Side-chain replacements in a minibinder for a Caenorhabditis Skp1-related protein

The starting design is a 63-residue, three-helix minibinder modelled with its first and third helices against a Skp1-related protein from Caenorhabditis. All structures and binding outcomes here come from computation, and none has been measured.

Target sequence: MEEKKAKCEITLKFRDDSIVVKDARIIKKMDLVNRAITSELPNWETEDTIFTLDSELPFLKAFGVFMISNILKYRPPPADDFTTTADKYPEANALDLEQLKTIIELANYTESMDFMNSIGFVIAKKLDNLEVDQIAEFFGVDCKDDEDFFDENDGWTHPKAEMFKRLNPEQAKEQEK

Starting binder: MNRREKLIAIVRKILAKSSGSGSDEDIKKARELLRKLEKASEKDLQETVIAIVLFYFLGRFRQ

In silico complex, binder last:
């Protein structure tokens, strides 16, 4: 009895090179790619398929290799599991925060949610070990007073200051004292 | 400030920096994160930091 499984060769283009993915399970973890190929070739999972995603992924290939290599095994821990450590994801845990930042951006871009949540967990565990100013630096903000949204000379003419009040009701109450 | 208060300030700063995207959905998500941070036990703070990370990166591609 001959077993014939449909073969796929799905090319993903990165800034500096391409990757050919031959495992449909990997493609199905990336909702962006899954939607694109399914839209063009509805039978791609049951027929031999050669496909190239039209748009370039604006990332270096090395990050694509990392994601593709781990995307099937990286599952986020259950919401009520407090025993999981970053050691569950040793490949991600070995990377620094700037590399992880790029990797989670790639995961978000490709809508690879299980992988994205797994990387987010590792990032959060690494941030737990940092002082607050290092955490703020990671997000590109400072943790100082919110007074730069409130211009004493101009008052409430800044759109950001008005939006800040809507987002932070306790801070707005404090300002009204 | 304790760690909770510092995380709240960071979330507020992230939202302000995203300034062009103040949709009602974004505001709703931000208020939920702030509410979680204010009410979280020590055990729950870990989940809140994860949610902050995910909120930040999802917001960067809303344009």

On binder helix 1, I10 and I14 cover target I135, A136 and F139, while R3 and K13 pair with target aspartates. Helix 3 lays V49, I50, V53, L54 and L58 along the target stretch from M116 to A124, and sets F57 among target K101, I104, E105 and F138. Helix 2 makes no steady contact. Each step modifies the current lead, initially this design, and is compared with it. Replacements are always in the binder.

Step 1. E38→Q/E47→L is predicted to be damaging. E38, in helix 2, has no steady contact, and E47, in helix 3, only grazes target A79 and F82. The variant cannot be placed reliably, and such sparse contacts do not explain why.

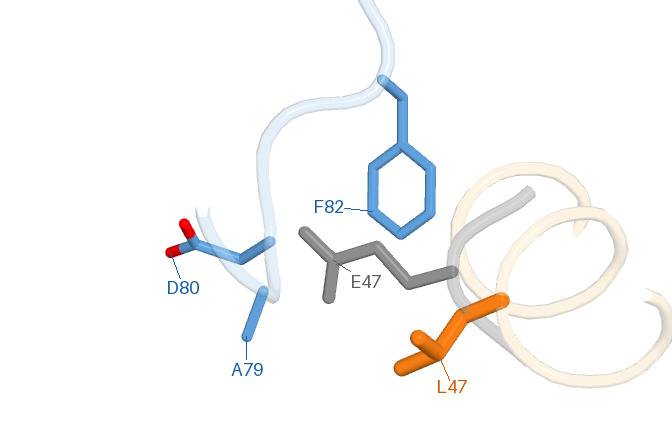
E47→L near target A79, D80 and F82, with the old side chain gray, the new one orange and target residues blue. Dashes in these pictures mark polar contacts in a single prediction; the description keeps to bonds found in a majority of the models.

Step 2. L34→I/Q46→N is predicted to be tolerated. Position 34 stays off the target. Q46 rests against target K125, whereas the shorter asparagine just brushes target D128, suggesting that the K125 contact contributes little. With no gain, the lead stays.

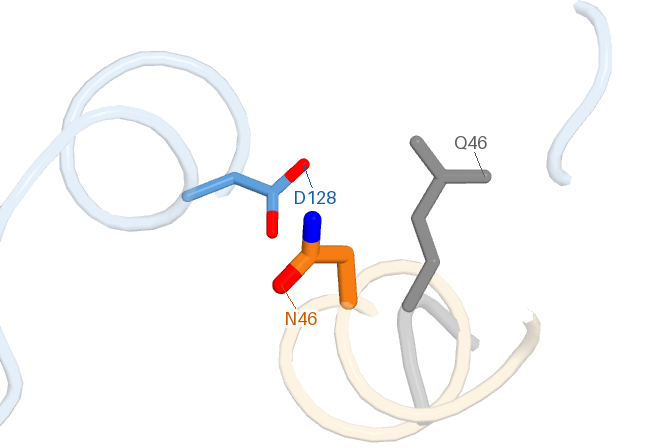
Q46→N beside target D128, with the old binder laid onto the new pose.

Step 3. R12→Q/L34→R/F57→M is predicted to be severely damaging, and no dependable pose emerges. Of the three original residues, only F57 engages the target. A flexible methionine may fill its site less well than a flat ring, though arginine at 34 could also disturb the binder's fold.

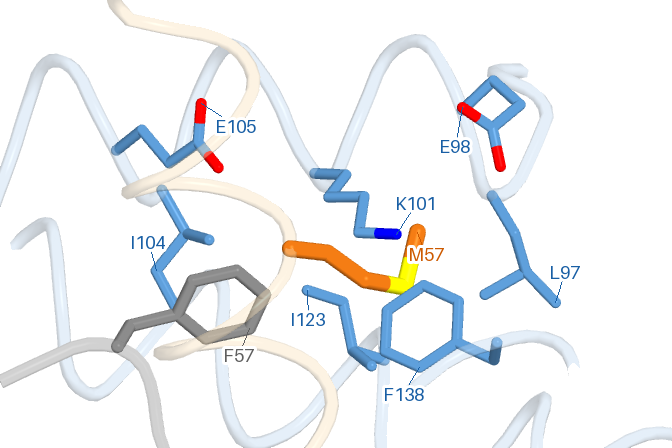
F57→M among target K101, I104, E105 and F138, with the variant laid onto the earlier pose.

Step 4. I14→T/R31→E/I50→T is predicted to be strongly advantageous and becomes the current lead. T14 keeps the contact with target F139, and position 31 remains free. Position 50 moves from target F121 and A124 to G120 and F121. As the pose shifts, binder L7 reaches target I135 and R3 hydrogen-bonds to the backbone of target L130. Smaller side chains may let the helices settle better, but no replacement is tested alone.

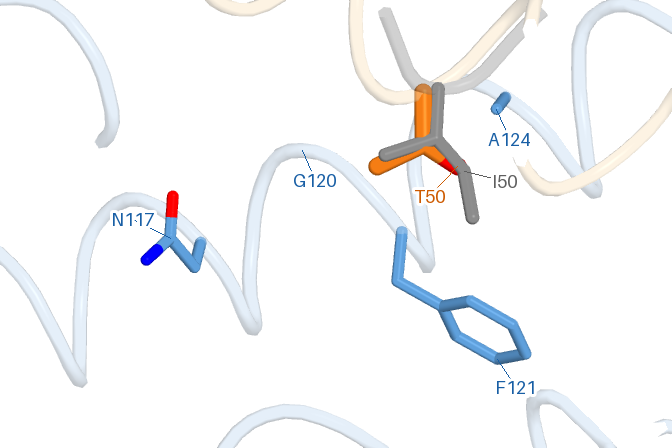
I50→T beside target N117, G120, F121 and A124.

Step 5. Severe damage is predicted for L7→R/S19→L/I27→Y, which leaves the binder's placement uncertain. S19 and I27 have no steady target contacts, but L7 lies against target I135. A charged arginine is plausibly a poor partner for that hydrophobic side chain.

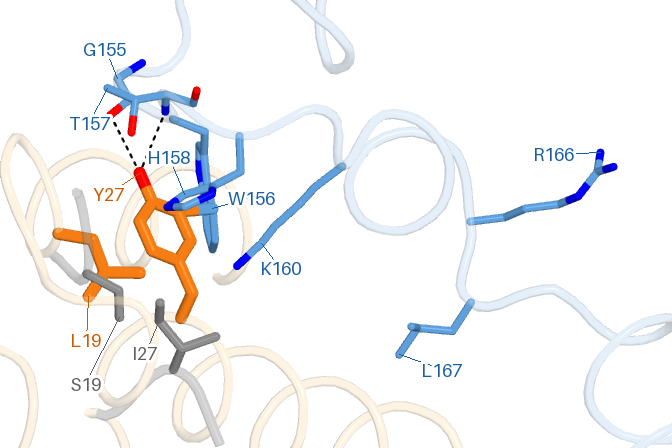
I27→Y and S19→L near target W156, H158, R166 and L167.

Step 6. L15→V/A30→P/K43→R is predicted to be very damaging. The model finds no trustworthy pose. Only the loop residue K43 touches the target beforehand, at F82, and arginine keeps its charge. A likelier cause is proline at 30, which lacks the backbone NH needed within helix 2.

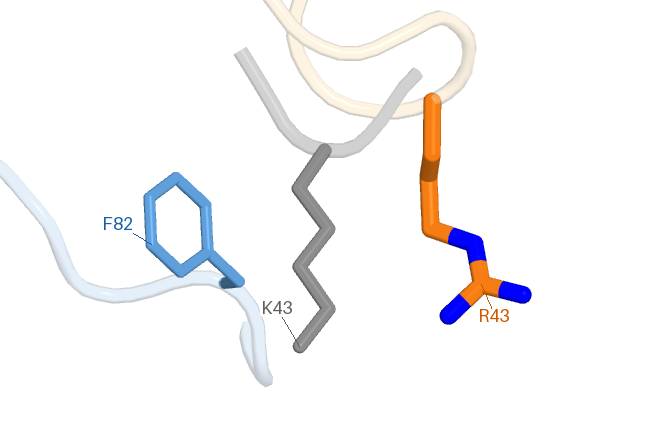
K43→R beside target F82, with the variant laid onto the earlier pose.

Step 7. The pair K6→R/A30→I is predicted to be strongly damaging. R6 retains lysine's contact with target V132 but not F149, and I30 grazes target M163. The pose shifts, and binder K13 loses a salt bridge to target D148. The bulkier residue at 30 may crowd the binder's helices.

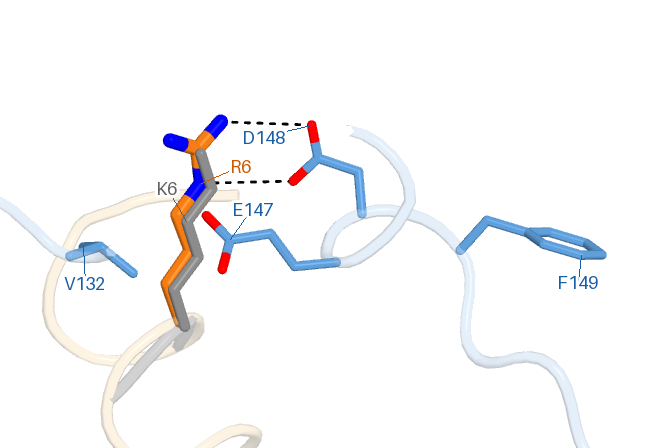
K6→R near target V132, E147, D148 and F149.

Step 8. A9→K/V49→K/V53→L is predicted to be highly damaging, with no reliable complex. The original residues meet target F149, A124 and I123, respectively. Two lysines at nonpolar contacts, plus a larger residue at 53, probably fit this surface poorly.

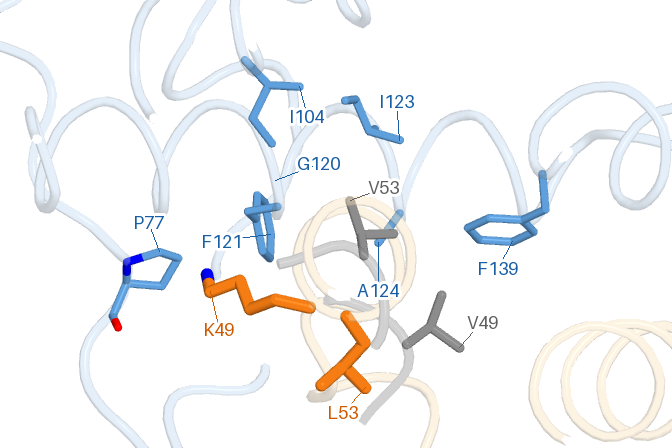
V53→L and V49→K near target I123, A124 and F139, with the variant laid onto the earlier pose.

Step 9. L7→Q/A30→R/L54→I is predicted to be damaging. Q7 gives up target I135, and R30, like alanine, finds no steady partner. The binder adopts a different pose, moving position 54 from target M116 and N117 to I123 and F139. Both polar replacements of L7 now belong to losing variants, hinting that this position should stay hydrophobic.

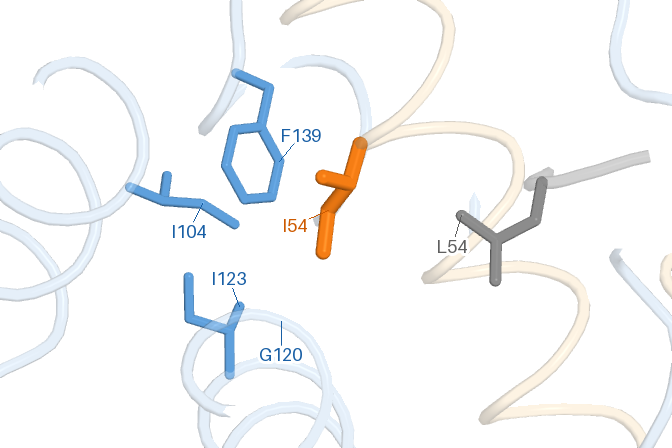
L54→I near target I104, G120, I123 and F139, with the old binder laid onto the new pose.

Step 10. The prediction for K43→Q/F61→G is advantageous, and both replacements are carried forward. Q43 still leans on target F82. Near the end of helix 3, glycine gives up the ring's contact with target E105 and only skims target N108. That ring appears dispensable, although the contacts do not explain the gain.

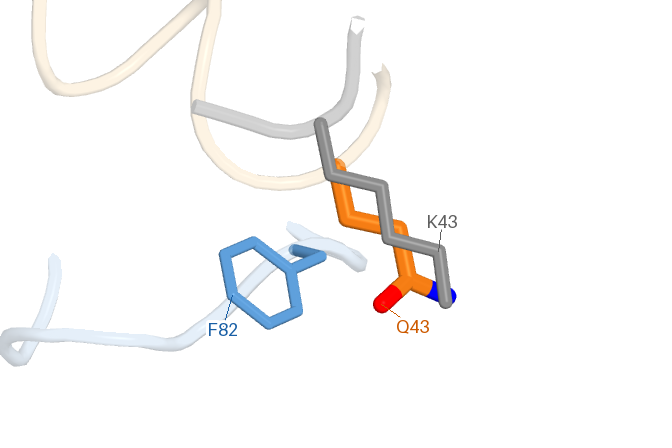
K43→Q beside target F82.

Step 11. I10→V/G20→K is predicted to be advantageous, giving a new lead. V10 touches the same target V132, I135 and A136 with one carbon fewer. Position 20 has no steady contact either way. Lysine favors helices more than glycine does, so it may steady helix 1.

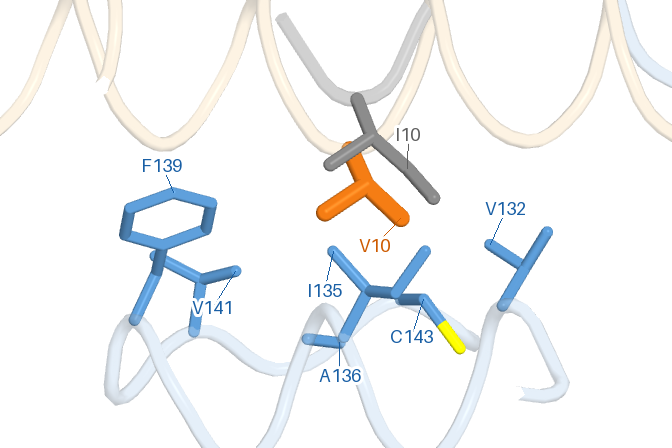
I10→V against target V132, I135 and A136.

Step 12. K20→M/T50→N is predicted to be severely damaging. M20 makes a new, glancing contact with target R166. N50 keeps target F121 but loses G120, and binder Q46 loses both its packing and its hydrogen bond with target F121. The larger amide may fit beside this target helix less well than threonine.

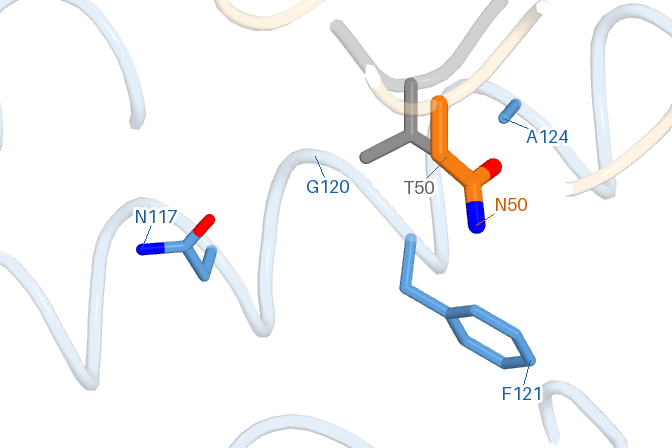
T50→N beside target N117, G120, F121 and A124.

Step 13. A16→I/Q43→E/Y56→H is predicted to be damaging. I16 adds target M163 to alanine's contact with W156. H56 stays against target F139 but loses tyrosine's hydrogen bond to its backbone. E43 still meets target F82, while binder D44 now lies near target D80, so repulsion around this more acidic loop may contribute.

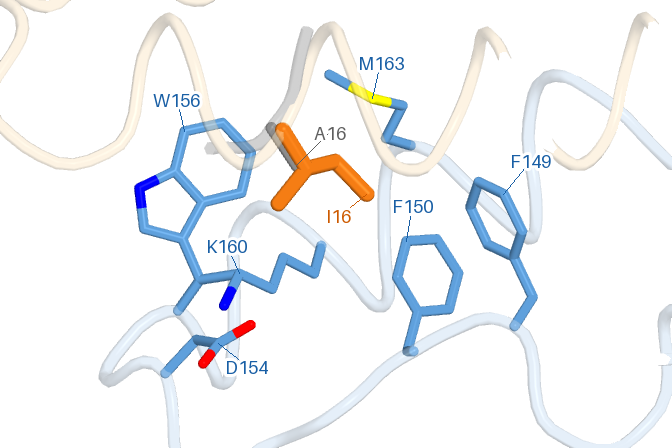
A16→I near target F149, W156 and M163.

Step 14. K6→R/T50→S/L54→V is predicted to be advantageous and becomes the current lead. R6 keeps target V132 and adds a salt bridge to target D133. S50 trades packing for a hydrogen bond to the backbone of target F121, replacing the one from binder Q46. V54 retains target M116 and N117. Binder V53 and L58 gain target F139 and M113, as though smaller neighbors let helix 3 sit closer. The return of K6→R casts suspicion on A30→I in step 7, although the backgrounds differ.

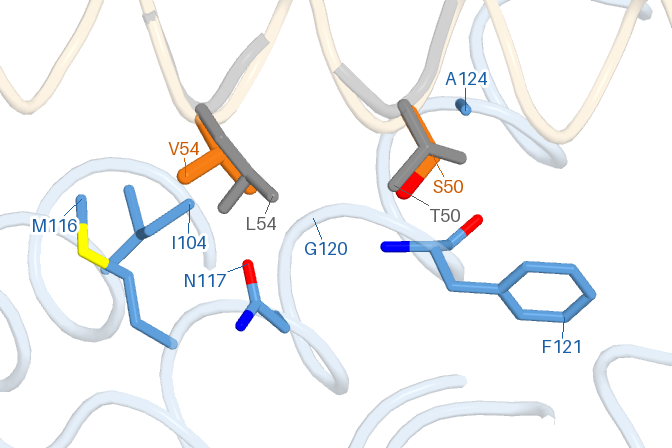
L54→V and T50→S along target M116, N117, G120 and F121.

Step 15. S50→T/Y56→H is predicted to be tolerated, leaving the lead unchanged. T50 again rests on target G120 and F121, and binder Q46 recovers the hydrogen bond. H56 again loses its bond to target F139. Serine and threonine thus seem similarly suitable, and the loss of tyrosine probably does not account for step 13 by itself.

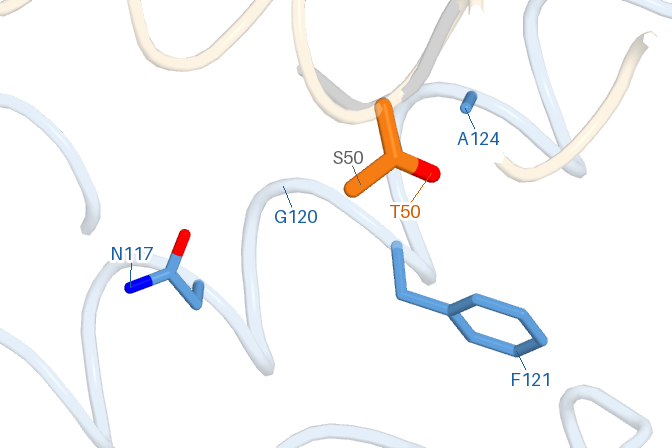
S50→T beside target N117, G120, F121 and A124.

Step 16. Heavy damage is predicted for R12→Y/E38→R. R12 lies against target M163 and F164, whereas tyrosine meets F149, M163 and L167. R38 newly reaches target W156. These added contacts do not explain the loss, and they show that touching more of the target need not help.

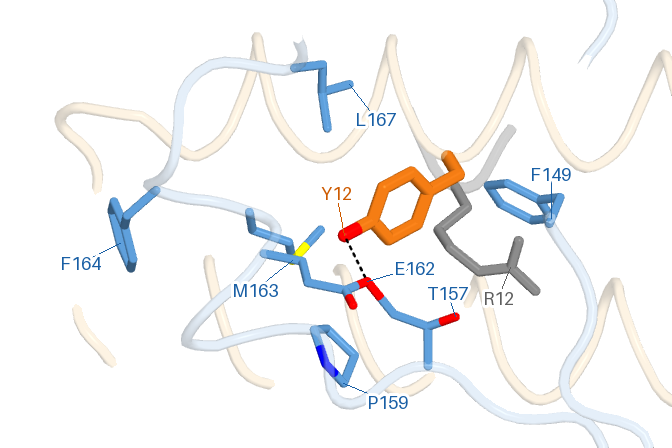
R12→Y near target F149, M163, F164 and L167.

Step 17. L15→I/A16→G/V54→F is predicted to be strongly damaging. Neither I15 nor G16 holds the target, and glycine may loosen helix 1. F54 exchanges target M116 for G120, the pose shifts, and binder R3 loses hydrogen bonds to target L127 and D128. The ring is probably too bulky for a site that accepts leucine and valine.

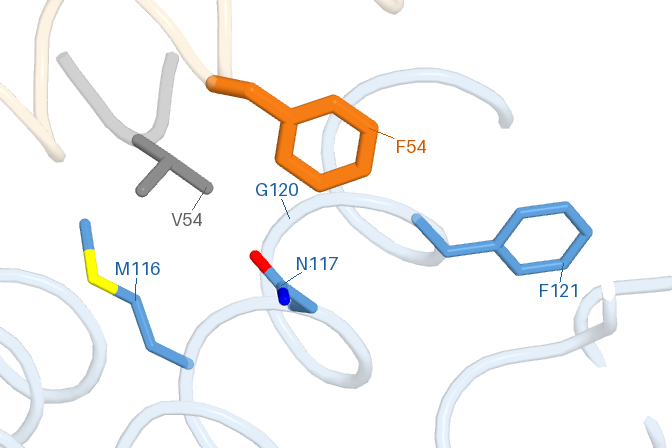
V54→F beside target M116, N117, G120 and F121.

Step 18. I27→N/F57→V/L58→S is predicted to be severely damaging. Position 27 remains at the fringe of the interface. V57 keeps the backbone hydrogen bond to target N108 but no longer reaches target K101 or F138. S58 loses target M113 and barely meets M116. The pose shifts and the salt bridge of binder R6 breaks, consistent with the loss of a hydrophobic anchor.

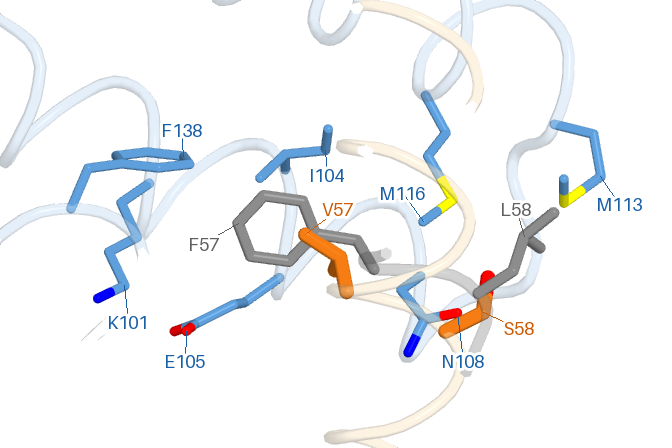
F57→V and L58→S among target K101, I104, M113, M116 and F138.

The overall best is the lead from step 14, predicted to be far better than the start, with a confidently modelled interface. It carries K6→R/I10→V/I14→T/G20→K/R31→E/K43→Q/I50→S/L54→V/F61→G.

Final binder: MNRRERLIAVVRKTLAKSSKSGSDEDIKKAEELLRKLEKASEQDLQETVSAIVVFYFLGRGRQ

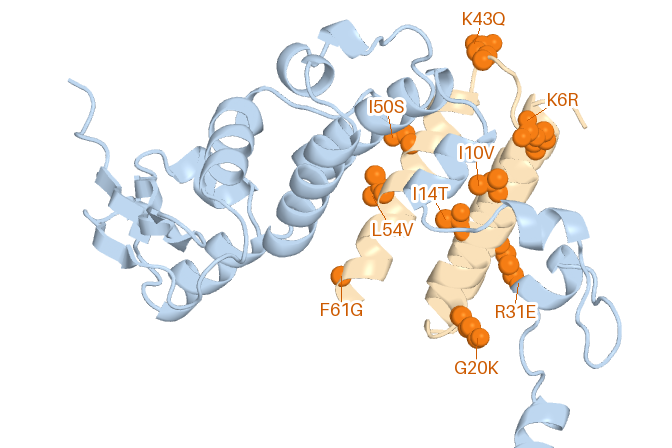
The final complex, with the target pale blue, the binder pale orange and side chains that differ from the start as orange spheres.

For this target, the predictions favor a binder whose helix 3 has a large ring at 57, against target I104 and F138, and leucine at 58, against the target methionines. Along target M116 to A124, they favor compact side chains: valine at 49, 53 and 54, and serine or threonine at 50. On helix 1, they favor L7, V10 and T14 over target V132 to F139, flanked by R3 and R6 pairing with target D128 and D133. Binder position 56 accepts tyrosine or histidine, and 61 needs no ring.

The predictions disfavor polar residues at binder position 7, lysine at 49, asparagine at 50, a ring at 54, shrinking 57 and 58, and proline or larger residues at 30. Because every step combines replacements, each of these preferences remains an inference.